The target is a cupin from Coriobacteriia, or possibly one domain of it, and belongs to a family built around a small β-barrel.

Target sequence: MPLRNLPTDVATSLAQMIDIRPGQVSSMALTRNAGFDLTLLAFAPGESVSEEEYFGDVLYYLVEGAACVVLPEGRIVLEAGQVLRVPAHVEHAVEDAGGEGFKLLQLNAHE

The binding site combines a patch of β-strands with several loops. One loop stretch is rich in glutamate and ends in two aromatic residues, and the target's C-terminal tail also takes part. The binder is an 81-residue miniprotein that meets this surface mainly with its first two strands.

Starting binder: MRLVDIMYVKVKDPKSGKLKTRTINIYYNEDVPGEKEGEGEYIVYFAGLPNFPKVRKTVKSEKEAYKFAQELENELLKLNQ

This is the structural model for those sequences.
């Protein structure tokens, strides 16, 4: 399955591929295939996605800004360039930590 | 089981009264007992709210999955009124 929305002939920053829009969580699918899904997300200041859980593991990579991942055991702040894995079936939230919005790459592993 | 799509919907949280972004997830499960490879089924999943029960709906086709997910989104949006 080919990747989508990604260039093949010029290097491009992930941050430049998606814009923060006021009052919104915006998403762009970069792949949907048999092994994993890759989604690029942009959160407006103060936005979050709450009470998430997935049937497979999730990897979060912080592209720009800062995010807080809210887990049953506590809060973990992600700064640009950092990663966090959330295991399958763990309920969590992803929130703006910096107050200016953020951009996040999300990988969902398949079972 | 693989994730097919994530739909984002703003839903009024009954405890806070604020709009919170939630997900409706569509999965494809090809490990259905008694079915041939490639003849799996789709699952539409929503984790629930205090005032809206968890949803785990199984359908036979991707088209049916998106139809149900859209109907589910419409039902959730009614909570915002």
């Amino acid at each position: 399955m080919p990747l989508r929305n990604l260039p093949t002939d010029v290097a491009t920053s992930l941050a430049q591929m998606i814009d923060i829009r006021p009052g919104q969580v915006s998403s762009m699918a970069l792949t949907r295939n048999a092994g994993f899904d890759l989604t690029l997300l942009a959160f407006a200041p103060g936005e979050s996605v709450s009470e998430e859980e997935y049937f497979g593991d999730v990897l979060y990579y912080l592209v720009e800004g800062a995010a807080c991942v809210v887990l049953p055991e506590g809060r973990i702040v992600l700064e640009a360039g950092q990663v966090l894995r959330v295991p399958a079936h763990v309920e969590h939230a992803v929130e703006d930590a910096g107050g200016e919005g953020f951009k996040l790459l999300q990988l969902n592993a398949h079972e | 089981m693989r994730l097919v799509d994530i739909m984002y919907v703003k839903v009024k949280d009954p405890k806070s009264g604020k709009l919170k972004t939630r997900t409706i997830n569509i999965y494809y499960n090809e490990d259905v007992p008694g079915e041939k490879e490639g003849e799996g089924e789709y699952i539409v999943y929503f984790a629930g709210l205090p005032n809206f029960p968890k949803v785990r709906k199984t359908v036979k086709s991707e088209k049916e999955a998106y139809k149900f997910a859209q109907e589910l989104e419409n039902e959730l949006l009614k909570l915002n009124q």

All structures and outcomes here are computational predictions, and none has been tested experimentally. Each trial makes a few replacements in the parent, the best design up to that point.

## Trial 1: strand 3 and two loop positions

G38D/Y45F/A47R is predicted to stabilize the complex. Binder A47 only grazed target E51, whereas arginine lies against target E53 and E91 and forms a salt bridge with E91. F45 gives up tyrosine's hydrogen bond to E53 but still packs against E53 and F55, and D38 makes no lasting contact. Positive charge plausibly suits this acidic patch, though the credit cannot be divided. This design becomes the parent.

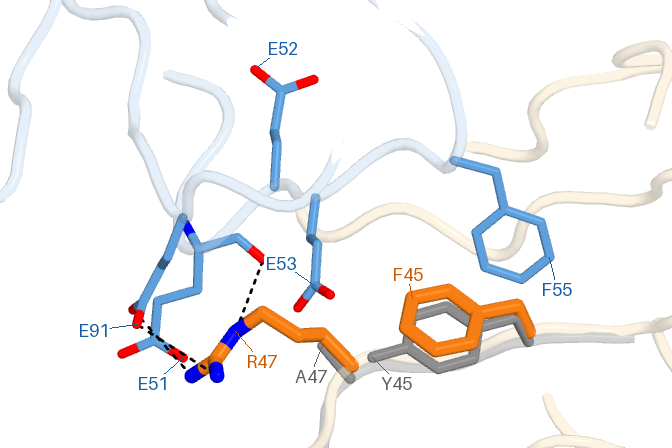
A47R and Y45F near target E53, F55 and E91, with old side chains gray, new ones orange and target residues blue. These views use one predicted model apiece and draw its polar contacts as dashes; some don't hold up in repeat predictions, and the text doesn't count them.

## Trial 2: positions 1, 10 and 45

M1N/K10Q/F45R is predicted to bind far worse, with no reliable placement on the target. In the parent, binder M1 and F45 both rest on target F55, while K10 pairs with target E47 and hydrogen-bonds to the backbone of G23. Polar side chains beside the aromatic ring and the loss of lysine's charge could all contribute.

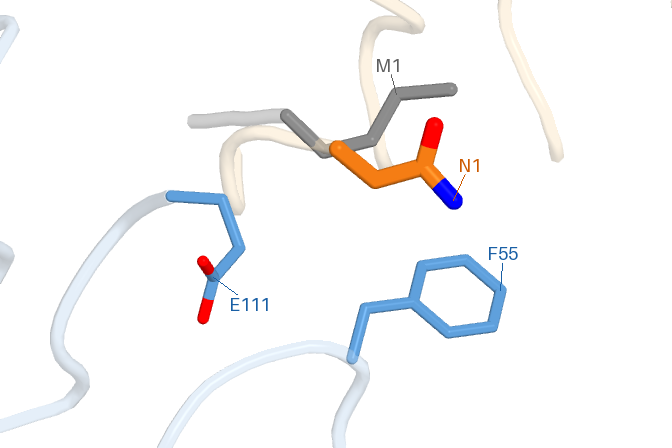
M1N beside target F55 and E111.

## Trial 3: aliphatic residues in strand 1

L3I/I6V is predicted to destabilize the complex. Binder I3 keeps leucine's contacts with target D37, Y54 and N108 and adds a backbone hydrogen bond to D37. V6, one carbon shorter than isoleucine, hardly reaches Y54, so weaker packing there is a likely cost.

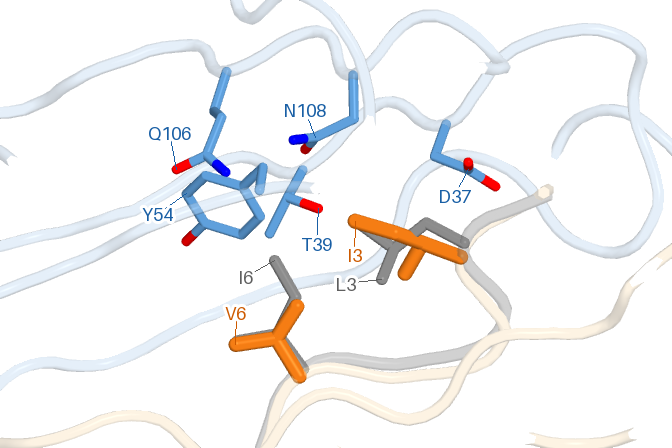
L3I and I6V near target D37, Y54 and N108.

## Trial 4: three arginines

R2N/R22H/R47Y leaves predicted binding about the same, and the parent stays. Binder positions 22 and 47 lose their salt bridges to target E51 and E91. However, Y47 spreads across target E51 through E53 and hydrogen-bonds to E91, while position 2 switches its hydrogen bond from target N33 to H110. The new contacts may offset the lost charge pairs.

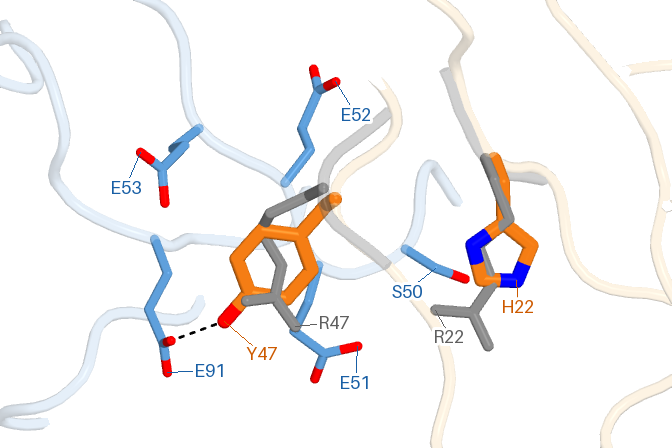
R47Y and R22H near target S50, E51, E53 and E91.

## Trial 5: positions 6, 22 and 30

With I6V/R22Q/E30G, the binder is predicted to bind much worse. V6 again falls short of target Y54. Q22 trades the E51 salt bridge for a hydrogen bond to target S50, and G30 loses glutamate's hydrogen bond and packing with target H110. The three losses probably add up.

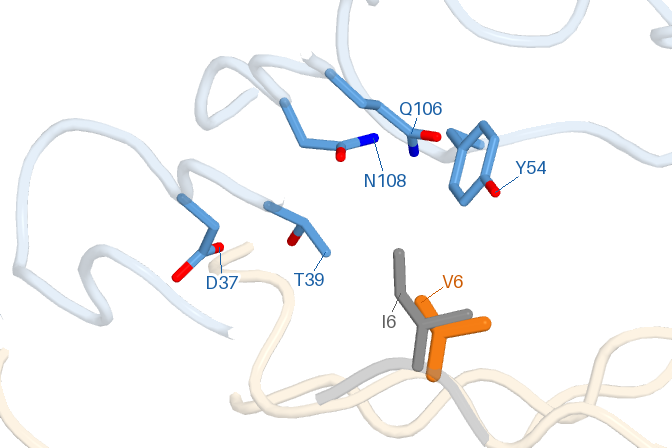
I6V near target T39 and Y54.

## Trial 6: positions 1 and 27

M1N/Y27F is predicted to destabilize the complex severely. Binder N1 still touches target F55 but loses methionine's packing and backbone hydrogen bond with E111. F27 packs against target Y54 and F55, yet lacks the hydroxyl that bonded to the F55 backbone. Either lost bond could matter.

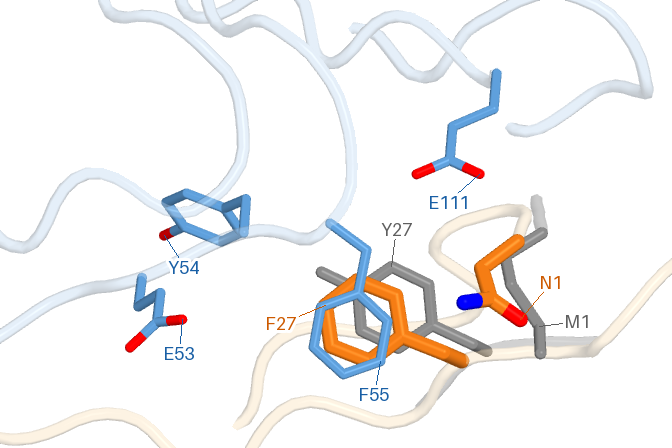
M1N and Y27F around target Y54, F55 and E111.

## Trial 7: one position in each of three strands

The I6H/R22V/F45Y variant is predicted to bind far worse. Binder H6 leaves target Y54 to hydrogen-bond with T39, V22 forfeits the E51 salt bridge, and Y45 regains its bond to target E53. Binder Y8 and T21 also lose contact with target S27 and V25, respectively. The new hydrogen bonds apparently cannot make up for these losses.

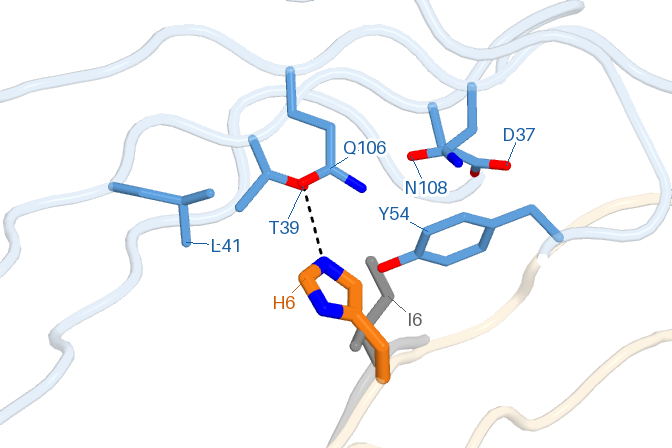
I6H near target T39 and Y54.

## Trial 8: positions 8 and 45

Y8E/F45V is predicted to destabilize the complex greatly, leaving no dependable binding arrangement. The parent's Y8 lies on target S27, L41 and V49, a largely nonpolar patch where a carboxylate would be costly to bury. Valine at 45 also offers less surface to target F55.

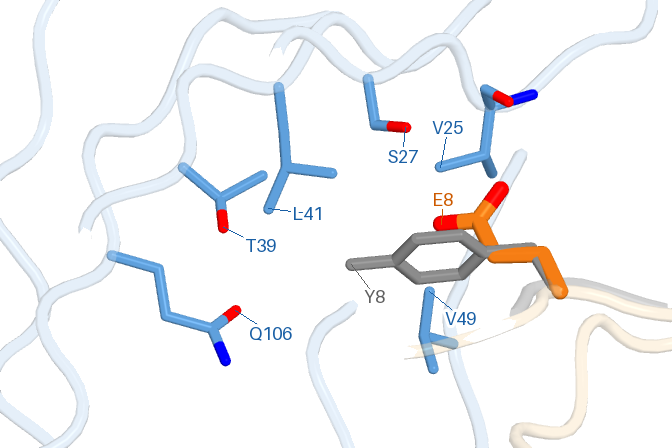
Y8E laid onto the parent's pose, near target S27, L41 and V49.

## Trial 9: positions 6, 8 and 45

I6H/Y8W/F45I is also predicted to bind much worse, and its position on the target is uncertain. Tryptophan keeps binder position 8 aromatic but may be too bulky for the space by target L41 and V49. The parent's contacts from I6 to target Y54 and from F45 to target F55 are at stake too, so the cause is unresolved.

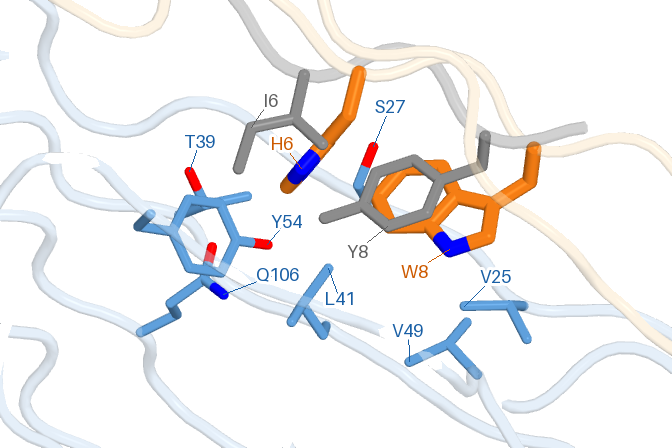
Y8W and I6H near target L41, V49 and Y54.

## Trial 10: a tyrosine and two lysines

A large destabilization is predicted for Y8W/K10N/K20M, again without a trustworthy placement. Binder K20 only brushed target S50, so suspicion falls on the larger ring at position 8 and on N10, which cannot form lysine's salt bridge with target E47.

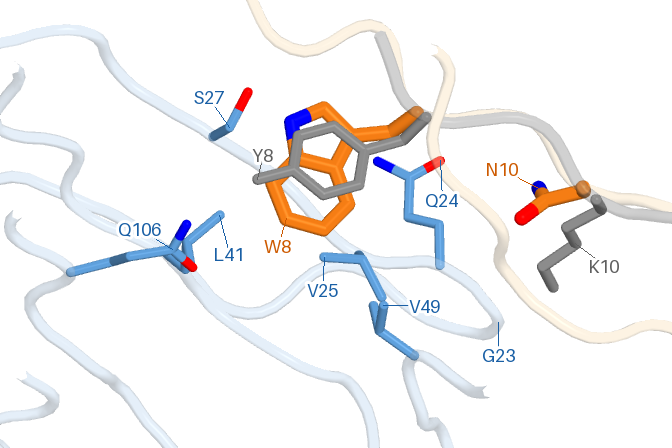
Y8W and K10N near target G23, L41 and V49.

## Trial 11: strands 2 and 4

N25Q/Y28K/R56E is predicted to bind better and becomes the parent. Binder Q25, like asparagine, hydrogen-bonds to the backbone of target E53 and packs against Y54. Position 28 has no steady contact before or after, and E56 largely withdraws from target F55. Binder R47 gains contact with target E52 while L3 loses Y54, but these shifts do not clearly explain the gain.

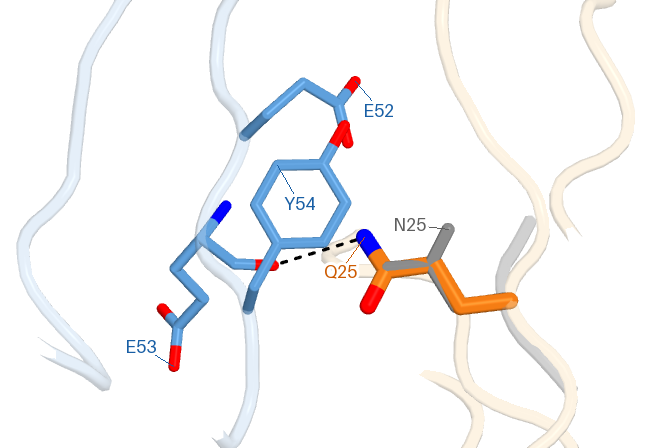
N25Q beside target E52, E53 and Y54.

## Trial 12: positions 5, 27 and 37

D5S/Y27M/E37I is predicted to destabilize the complex sharply. Binder positions 5 and 37 had little or no contact with the target in the parent. M27 still packs against target F55 but cannot make tyrosine's hydrogen bond to its backbone, which makes this replacement the leading suspect.

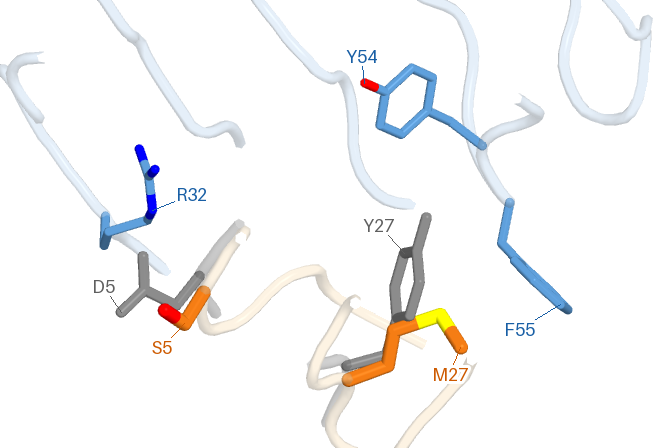
Y27M and D5S with target R32, Y54 and F55.

## Trial 13: the N-terminus and a loop

Predicted binding is essentially unchanged by M1L/R47P/L49K, so the parent is kept. Binder L1 preserves the packing on target F55 and the backbone bond to E111, and position 49 remains marginal. P47 loses salt bridges to target E53 and E91 and touches only E53. As in trial 4, arginine at 47 looks dispensable, which tempers the charge explanation for trial 1.

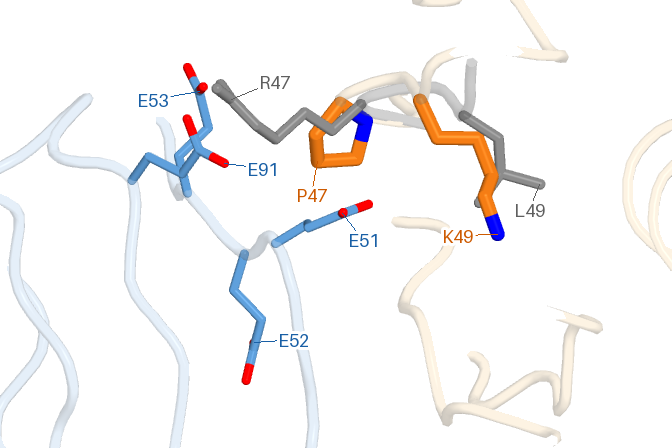
R47P and L49K near target E51, E53 and E91.

## Trial 14: two aromatic positions

Y27F/F45L is predicted to bind far worse. Binder F27 stays against target F55 without the hydrogen bond, while L45 loses steady contact with the target altogether. Binder R47 also stops packing against target E52 and E91. Both replacements loosen the hold on F55, which probably accounts for the drop.

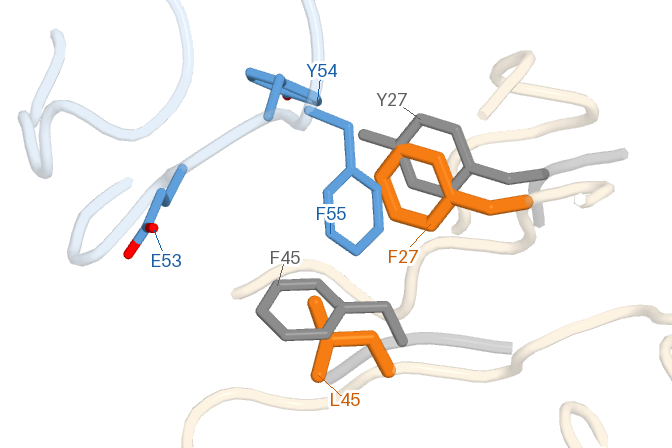
Y27F and F45L around target E53, Y54 and F55.

## Trial 15: positions 2 and 30

R2Y/E30D is predicted to stabilize the complex, and this design is the new parent. Binder R2 packed only against target H110; tyrosine keeps that contact, adds N33 and G35, and hydrogen-bonds to N33. D30 packs against H110 and hydrogen-bonds to it, where glutamate made only a glancing contact in the outgoing parent. Together they appear to secure both the N33 loop and the target's tail.

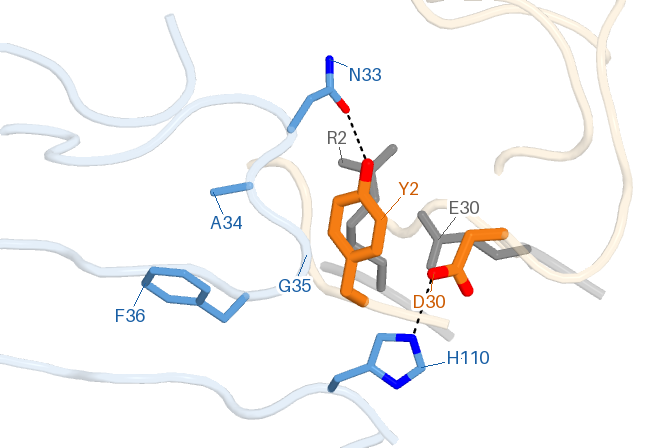
R2Y and E30D near target N33, G35 and H110.

## Trial 16: positions 27 and 56

The Y27I/E56K variant is predicted to bind much worse. Binder I27 and K56 both pack against target F55, but the hydrogen bond to its backbone is gone. Every variant lacking Y27 has lost this bond and fared badly, which suggests that packing alone is insufficient, although Y27 is never replaced by itself.

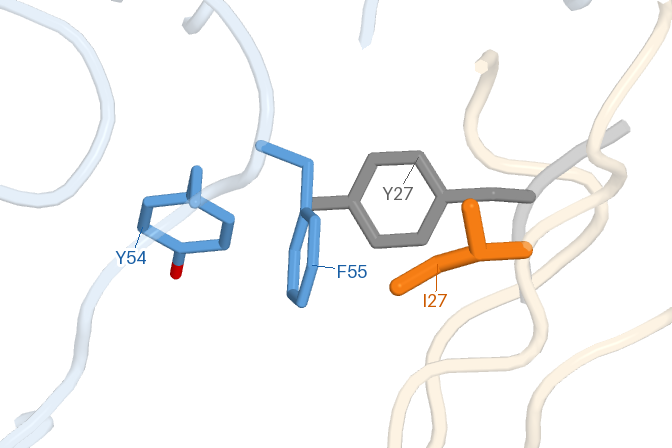
Y27I beside target Y54 and F55.

## Trial 17: positions 3, 20 and 45

L3E/K20F/F45V is predicted to destabilize the complex heavily, and no convincing placement emerges. Binder L3 sat against target D37, Y54 and N108, so glutamate there would probably be repelled by D37. Valine again removes the ring at 45, while K20 had little contact to lose.

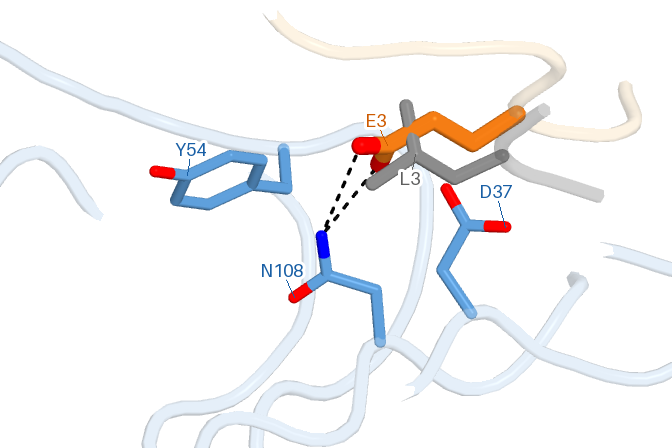
L3E near target D37, Y54 and N108.

## The best design and what the target wants

The best design comes from trial 15 and carries R2Y/N25Q/Y28K/E30D/G38D/Y45F/A47R/R56E. It is predicted to bind far better than the starting binder, with a confidently modelled interface.

Final binder: MYLVDIMYVKVKDPKSGKLKTRTIQIYKNDDVPGEKEDEGEYIVFFRGLPNFPKVEKTVKSEKEAYKFAQELENELLKLNQ

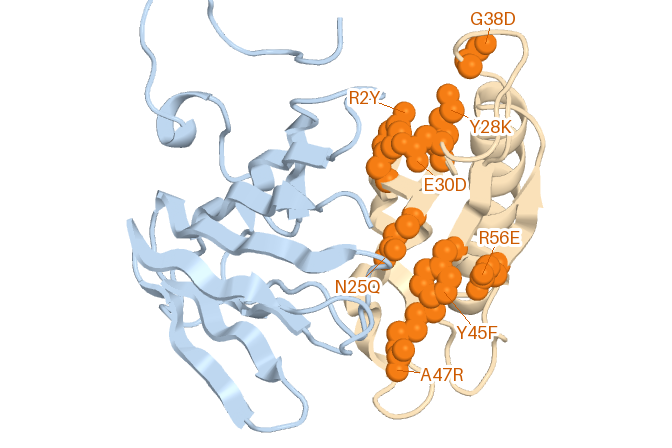
The final complex, with the target pale blue, the binder pale orange and side chains that differ from the start as orange spheres.

The predictions favor surrounding target F55 with three binder residues: methionine or leucine at 1, phenylalanine at 45, and tyrosine at 27, whose hydroxyl reaches the target backbone. Along strand 1, they favor leucine at 3, isoleucine at 6, tyrosine at 8 against target L41 and V49, and lysine at 10 opposite E47.

On strand 2, the best design pairs the backbones of T21 and T23 with target S50 and E52, sets R22 against E51, and bonds Q25 to the E53 backbone. Tyrosine at 2 and aspartate at 30 are favored together around target N33 and H110. Position 47 is more forgiving, with arginine, tyrosine and proline all appearing in designs that hold their ground.

The predictions argue against removing the Y27 hydroxyl, losing the ring at 45, shortening I6, enlarging Y8, or placing acidic residues at 3 or 8. Because every trial combines replacements, these preferences are inferences, strongest where the same pattern recurs.